# Designing a minibinder against a fibronectin type-III domain-containing protein

The target is a fibronectin type-III domain-containing protein from Bacilli.

Target sequence: MQKNRIHPNAPQNPQSTLNEDGSVTILFDAVAGAKSYVIHYGNANESDPKKAIFMGYTETNTWILSKEDLPANTTGDKLYFYVQTFNELGEGANDIEKASYLNNNKLGSAWSEPTIITVPEGESK

Starting binder: GMAREELIEILSEVVRDALENGEKSVEFDISEIPEDVAEELGLKSKNFKFRMLQFLDVLEDVSEDLDVSIFAQMKGKNKLRLAIMKR

Computed backbone of the complex, before any changes:
Amino acid sequence: MQKNRIHPNAPQNPQSTLNEDGSVTILFDAVAGAKSYVIHYGNANESDPKKAIFMGYTETNTWILSKEDLPANTTGDKLYFYVQTFNELGEGANDIEKASYLNNNKLGSAWSEPTIITVPEGESK
Amino acid sequence: GMAREELIEILSEVVRDALENGEKSVEFDISEIPEDVAEELGLKSKNFKFRMLQFLDVLEDVSEDLDVSIFAQMKGKNKLRLAIMKR
Repeated sequence: MQKNRIHPNAPQNPQSTLNEDGSVTILFDAVAGAKSYVIHYGNANESDPKKAIFMGYTETNTWILSKEDLPANTTGDKLYFYVQTFNELGEGANDIEKASYLNNNKLGSAWSEPTIITVPEGESK
Repeated sequence: GMAREELIEILSEVVRDALENGEKSVEFDISEIPEDVAEELGLKSKNFKFRMLQFLDVLEDVSEDLDVSIFAQMKGKNKLRLAIMKR
């Protein structure tokens, strides 16, 4: 009998919002059976999702990137975010350890379609 | 080049120290990299992908040298976080 690994479904309808305080909120439809999600980040024009870089971990259908943690960027940059579903919780003392655990030990979904933020002109002040 | 080898040495020491202390993750302040090394390798570039790929390239060598799996995250401008798993 061939054992086929069944990967989770990719999250749908990812959305990103640049909040008034400079943070970013990523929101997406929860996936049935999912226990956790990993958020990946890619520069503009990066079409290969395997080249995107780990950015966050959440156990809900939303995730927030603080202003202080937002990667360096300049006005007009397009910031691409992707979400990947796991049917297991990450294990570890913090989010990067949990994501590393999932990456090394579990099968994740395909990544979502990108959700894109265009960096606005800096707020004067 | 010598800058790349110096960065390998710096990050190898960070990872080795974490392993010796039984830590599964560590945070490294990128500003501690010597200015000439950072400039030569483009580690101050405003292009996040380019900067991160430079680190990932070096971290691949570190992971092979120390026989570990390294998962990396850059937070903001100056923080490189690493999760380290023994193979």

All structures and binding effects described here are predicted by computation rather than measured in a laboratory.

## Leu82→Met

Q: Is the Leu82→Met mutant predicted to bind more strongly than the starting binder?

A: Yes, it appears to, and it becomes the template, the best design so far and the basis for further mutations. Leu82, on the binder's third strand, only grazes target Ile96, and methionine makes no lasting target contact. The gain may be indirect: binder Gln73, Ala83 and Met85 now rest against target Ile96, Glu97 and Tyr101, respectively, although Gln73 loses its hydrogen bond to the backbone of target Met55.

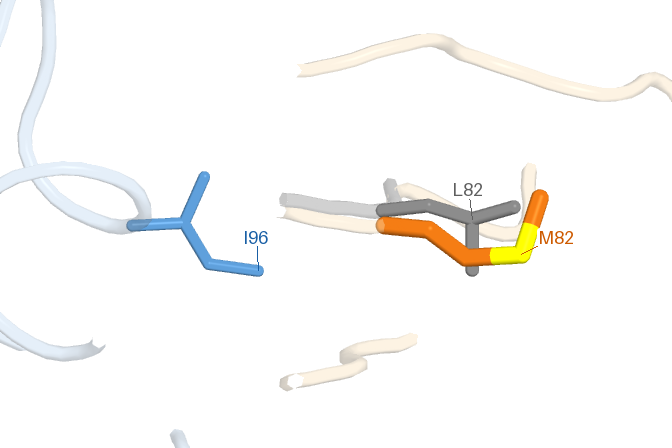
Leu82→Met near target Ile96, with the old side chain in gray, the new one in orange and the target in blue. Here and below, any dashes link polar atoms that lie close in one sampled model; the text counts only contacts that most of the models share.

## Gln73→Ile

Q: Should Gln73→Ile be avoided?

A: Yes, predicted binding drops sharply. Gln73, on the binder's second strand, lies against target Phe54 and Ile96. Isoleucine keeps those neighbours and adds target Met55, so the contacts do not explain the loss.

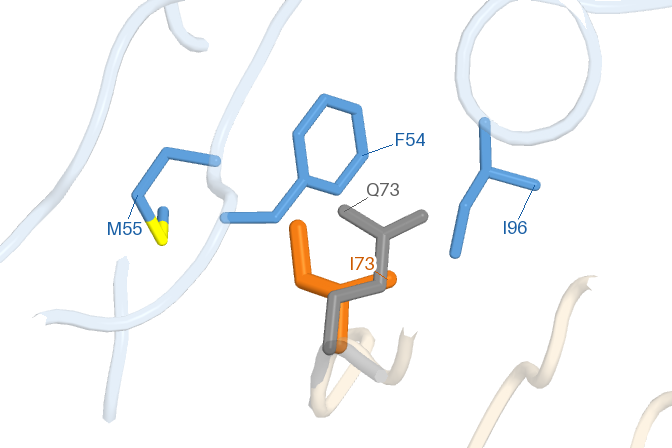
Gln73→Ile with target Phe54, Met55 and Ile96.

## Lys24→Arg

Q: Does Lys24→Arg raise predicted binding?

A: It doesn't; computed binding is about flat, and lysine stays. Either side chain in this binder loop leans on target Glu97. Arginine also forms a hydrogen bond to the backbone of target Glu91, with no evident benefit.

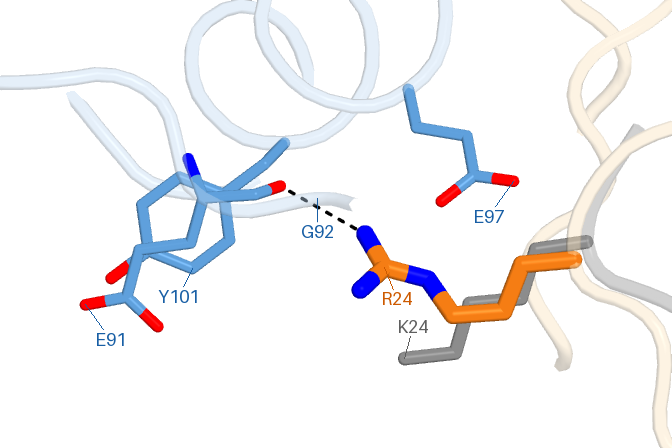
Lys24→Arg with target Glu91, Gly92, Glu97 and Tyr101.

## Gln73→Trp

Q: How does the Gln73→Trp mutant compare with the template?

A: It is predicted to bind far more weakly. Glutamine fits against target Phe54 and Ile96, whereas the tryptophan mutant cannot be placed reliably on the target. The large ring may simply lack room.

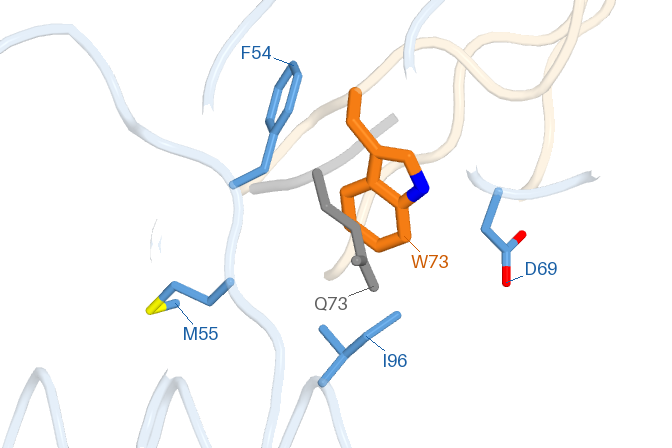
Gln73→Trp with target Phe54, Met55, Asp69 and Ile96.

## Phe48→Trp

Q: True or false: Phe48→Trp strengthens predicted binding?

A: False; modelled binding is essentially unchanged, so the template keeps phenylalanine. From the binder's third helix, either ring covers target Tyr41, Ile53 and Pro71, while elsewhere the mutant loses the hydrogen bond from its Ser25 backbone to target Glu97. This hydrophobic patch seems to accept a larger ring without rewarding it.

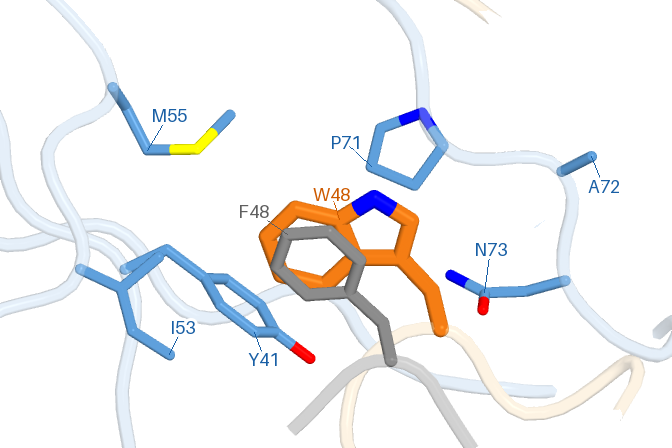
Phe48→Trp with target residues including Tyr41, Ile53 and Pro71.

## Ser25→Lys

Q: Is Ser25→Lys an upgrade over the template?

A: No, it is a large predicted downgrade. Ser25, on the binder's first strand, hydrogen-bonds to target Asn94 and Glu97, and its backbone also bonds to that glutamate. With lysine, the arrangement of the complex is uncertain. A long side chain probably cannot reproduce serine's short-range bonds, even with a charge that complements glutamate.

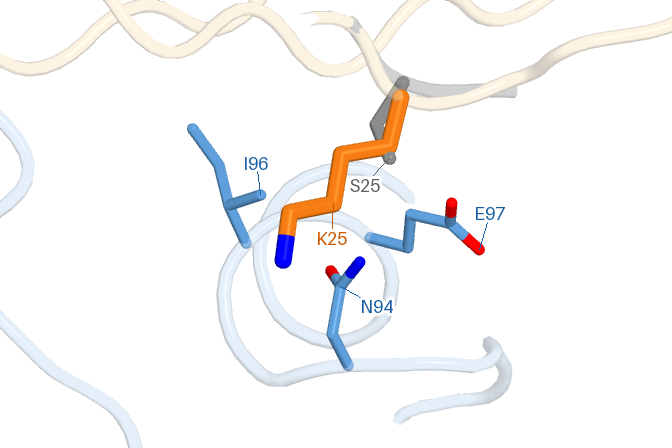
Ser25→Lys, with the mutant laid onto the template's pose beside target Asn94, Ile96 and Glu97.

## Ser25→Glu

Q: Is the Ser25→Glu mutant predicted to bind more strongly?

A: No, it is predicted to bind much more weakly. Glutamate still touches target Glu97, but gives up serine's hydrogen bonds and brings like charges together. Binder Lys24 also leaves target Glu97, and binder Gly76 loses its bond to target Asp69. Since both charges fare badly here, serine's small size and hydrogen bonding are probably what matter.

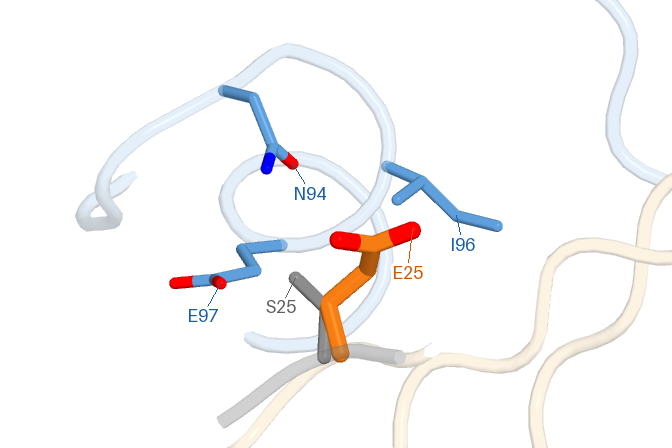
Ser25→Glu with target Asn94, Ile96 and Glu97.

## Met52→Trp, Leu56→Trp and Gly76→Arg

Q: Should the combination of Met52→Trp, Leu56→Trp and Gly76→Arg be avoided?

A: Yes, computed binding drops. On the binder's third helix, Trp52 meets target Ile53 as methionine does. Binder Leu56 skims target Lys50, Ala52 and Ile53, while Trp56 skims only Ile53. In a binder loop, Arg76 trades glycine's backbone hydrogen bond to target Asp69 for faint contact with target Glu68 and Asp69.

The binder also shifts, and its Phe48, Gln73 and Ala83 each lose some packing. Added bulk may be responsible, but no single mutation can be blamed.

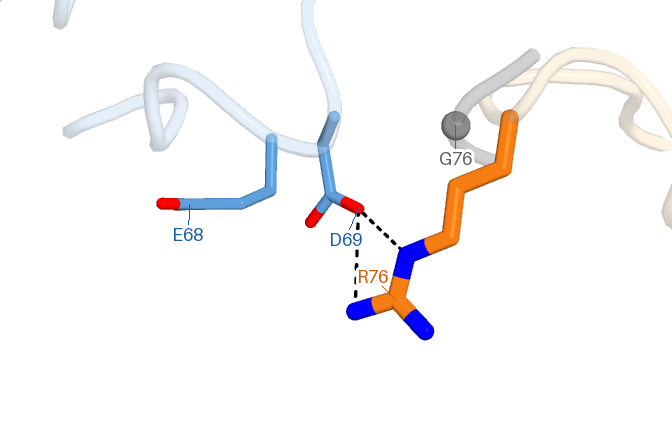
Gly76→Arg with target Glu68 and Asp69.

## Met85→Ile

Q: Does Met85→Ile raise predicted binding?

A: It doesn't; it lowers the predicted affinity. Met85, on the binder's third strand, lies against target Tyr101 and Asn104, while isoleucine only brushes target Ser100 and Asn104. Binder Ser69 also loses its hydrogen bond to that asparagine. The shorter, branched side chain probably lacks methionine's reach.

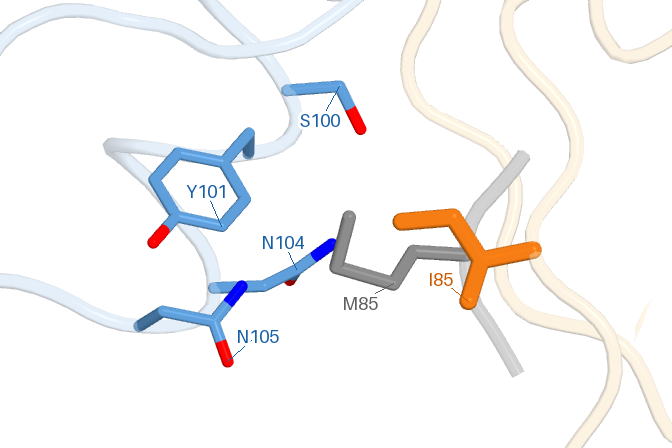
Met85→Ile with target Ser100, Tyr101, Asn104 and Asn105.

## Glu39→Lys, Lys49→Arg and Ser69→Asn

Q: How does the mutant carrying Glu39→Lys, Lys49→Arg and Ser69→Asn compare with the template?

A: It is predicted to bind more tightly, and all three mutations join Met82 in the template. Position 39, on the binder's second helix, has no stable target contact before or after. On the third helix, Lys49 touches target Asn43; arginine extends this to target Gly42 and Ile53 and forms a salt bridge with target Glu46, though it also nears the target's positive Lys51. On the second strand, Asn69 keeps serine's hydrogen bond to target Asn104 and adds packing there.

Arginine's broad, charged tip is a plausible contributor, but this mutant cannot separate the three effects.

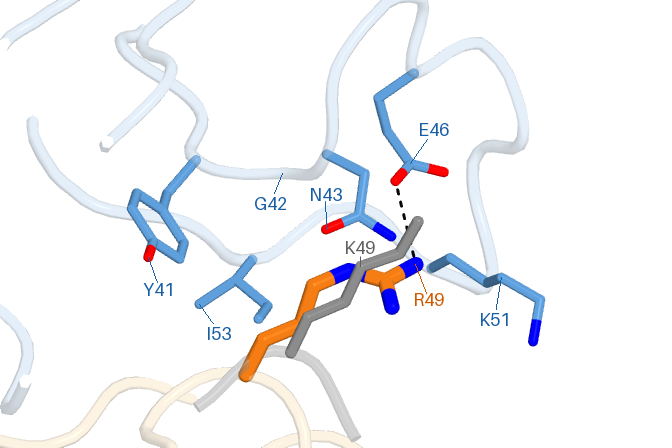
Lys49→Arg with target Tyr41, Gly42, Asn43, Glu46, Lys51 and Ile53.

## Lys75→Thr

Q: True or false: Lys75→Thr strengthens predicted binding?

A: False; modelled binding gets much weaker. Lys75, on the binder's second strand, lies along target Asp69 and forms a salt bridge with it. Short, uncharged threonine finds no steady partner. The binder shifts, and its Lys24, Ser25 and Arg49 lose contacts too, suggesting that the salt bridge helps position the whole interface.

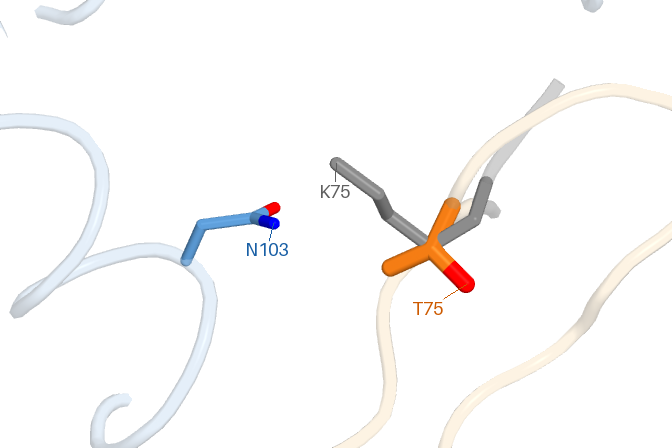
Lys75→Thr, with the old binder laid onto the new pose and target Asn103 drawn.

## Phe71→Tyr

Q: Is Phe71→Tyr an upgrade over the template?

A: No, it is predicted to be a sideways move and is not kept. On the binder's second strand, both rings sit among target Phe54, Ile96, Ala99, Ser100 and Asn103. The added hydroxyl seems tolerated but gains no hydrogen bond to the target.

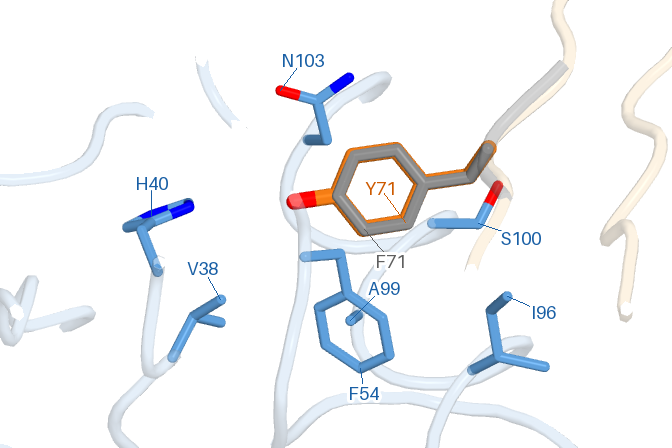
Phe71→Tyr with target residues including Phe54, Ile96 and Asn103.

## Glu60→Lys

Q: Is the Glu60→Lys mutant predicted to bind more strongly?

A: No, it appears comparable, and glutamate stays. Glu60, on the binder's third helix, makes marginal contact with target Lys50, which lysine gives up. Binder Arg49 loses its salt bridge to target Glu46 but bonds to the backbone of target Lys51, and binder Phe48 gains contacts with target Asn43 and Met55. These exchanges may cancel out.

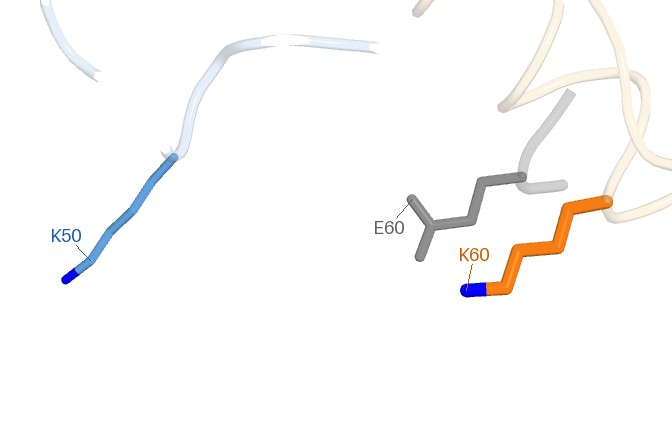
Glu60→Lys with target Lys50.

## Phe71→Leu

Q: Should Phe71→Leu be avoided?

A: No, it boosts predicted binding and enters the template. Leucine keeps this strand position against target Phe54, Ile96, Ala99 and Ser100 but no longer reaches target Asn103. Binder Arg49 and Ala83 also lose some packing, so added contacts do not account for the gain. A smaller hydrophobic side chain may fit this largely nonpolar site with less strain.

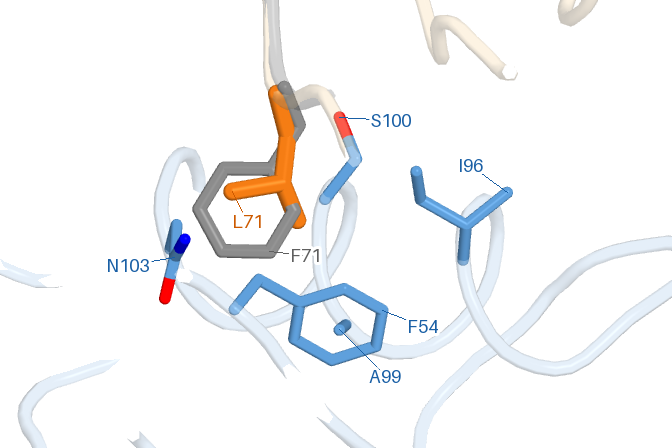
Phe71→Leu with target Phe54, Ile96, Ala99, Ser100 and Asn103.

## Lys24→Asp

Q: Does Lys24→Asp raise predicted binding?

A: It doesn't; computed binding stays roughly level, and the template is unchanged. Like lysine, aspartate rests on target Glu97, though it now brings a like charge close. Binder Ala83 regains contact with the same glutamate. With lysine, arginine and aspartate all comparable, charge seems to matter little at this loop position.

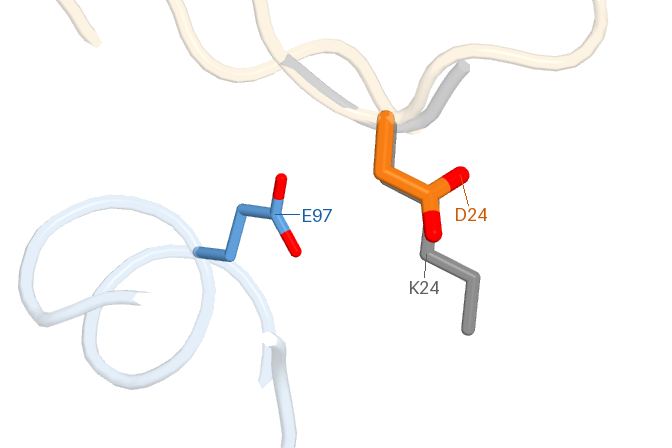
Lys24→Asp with target Glu97.

## Leu71→Trp

Q: How does the Leu71→Trp mutant compare with the template?

A: It is expected to bind far more weakly. Tryptophan retains leucine's neighbours and reaches target Asn103, but binder Asn69, on the same strand, loses its hydrogen bond and packing with target Asn104. Crowding would fit the series at position 71: leucine leads, phenylalanine and tyrosine are alike, and bulky tryptophan is costly.

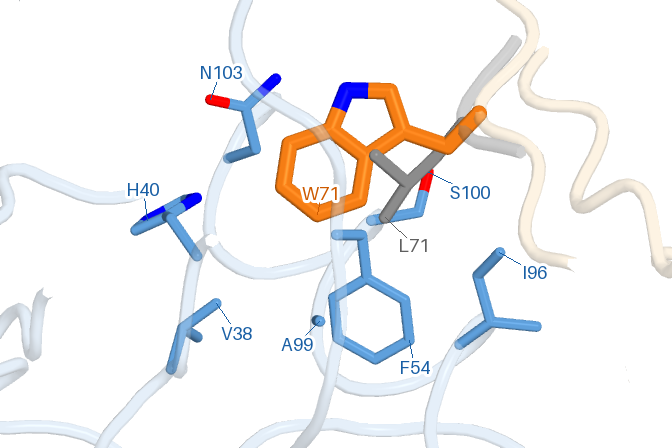
Leu71→Trp with target residues including Phe54, Ile96 and Asn103.

## Asn69→Ser

Q: True or false: Asn69→Ser strengthens predicted binding?

A: False; modelled binding is essentially unchanged, and asparagine stays. Restoring serine on the second strand preserves the hydrogen bond to target Asn104 without the extra packing, while binder Arg49 regains contact with target Gly42. This suggests that Ser69→Asn contributes little to the earlier three-mutation gain, although the template has since acquired Leu71.

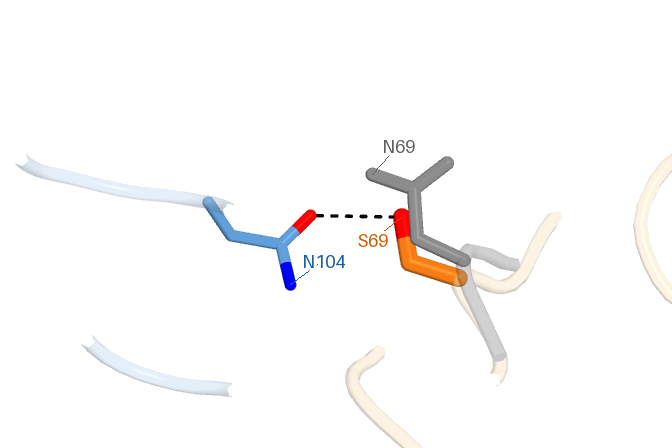
Asn69→Ser with target Asn104.

## Met52→Leu

Q: Is Met52→Leu an upgrade over the template?

A: No, it is a predicted downgrade. Both side chains meet target Ile53 from the binder's third helix, but their neighbours on that helix fare differently. With leucine, binder Phe48 parts from target Ile53 and binder Leu53 from target Lys51. Flexible, unbranched methionine may let the helix settle more closely.

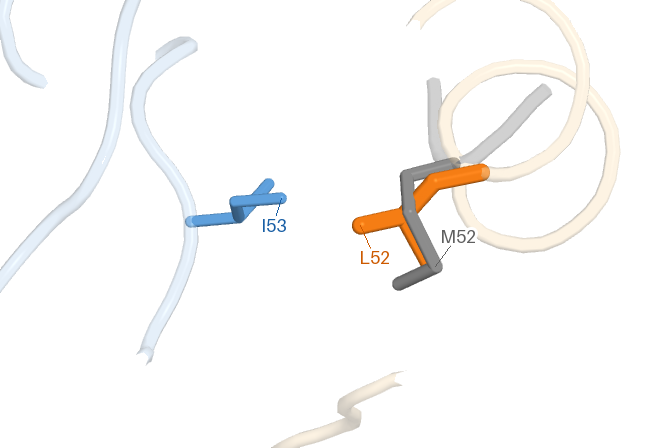
Met52→Leu with target Ile53.

## Arg81→Lys

Q: Is the Arg81→Lys mutant predicted to bind more strongly?

A: No, it appears comparable, so arginine remains. Both residues lie against target Ile96 from the binder's third strand, probably through their similar hydrocarbon stems. Binder Gln73 regains its hydrogen bond to the backbone of target Met55, without a clear benefit.

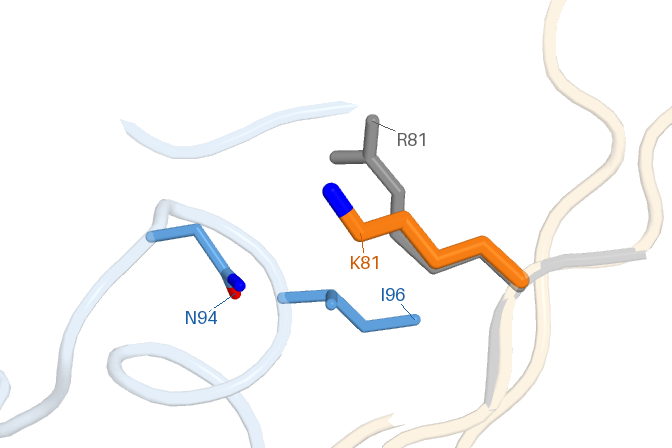
Arg81→Lys with target Asn94 and Ile96.

## The best design and what the target favors

The best design carries Glu39→Lys, Lys49→Arg, Ser69→Asn, Phe71→Leu and Leu82→Met. It is predicted to bind far better than the starting binder, and its interface is modelled with confidence.

Final sequence: GMAREELIEILSEVVRDALENGEKSVEFDISEIPEDVAKELGLKSKNFRFRMLQFLDVLEDVSEDLDVNILAQMKGKNKLRMAIMKR

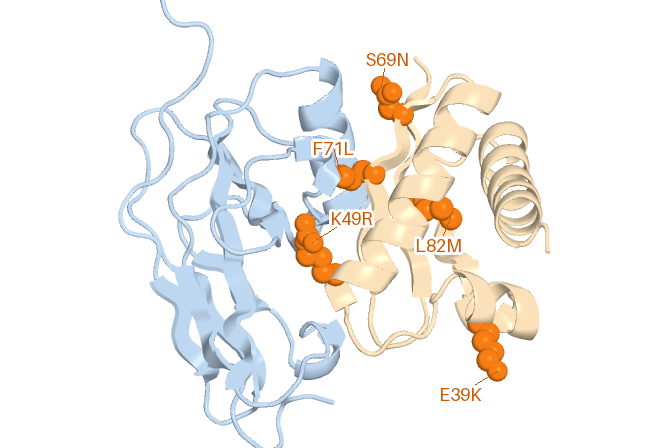
The whole final complex, with the target in pale blue, the binder in pale orange and side chains that differ from the start as orange spheres.

Against the target surface around Phe54 and Ile96, the predictions favor moderately sized side chains on the binder's strands: leucine at 71 and glutamine at 73. They also favor methionine at binder position 85, reaching target Tyr101 and Asn104, and at 82, where the benefit seems indirect. On the binder's third helix, they support an aromatic ring at 48 and methionine at 52, both against target Ile53. Arginine at 49 may help, though its gain comes only as part of a group.

The polar anchors appear to be a small, hydrogen-bonding serine at binder position 25, facing target Asn94 and Glu97, and a long, positive lysine at 75, facing target Asp69. Either serine or asparagine at binder position 69 can bond to target Asn104, and binder positions 24, 60 and 81 tolerate the replacements tried.

The predictions argue most strongly against long, charged residues at binder position 25, tryptophan at 71 or 73, isoleucine at 73 and threonine at 75. They also disfavor swapping methionine for leucine at 52 or isoleucine at 85, and enlarging positions 52, 56 and 76 together.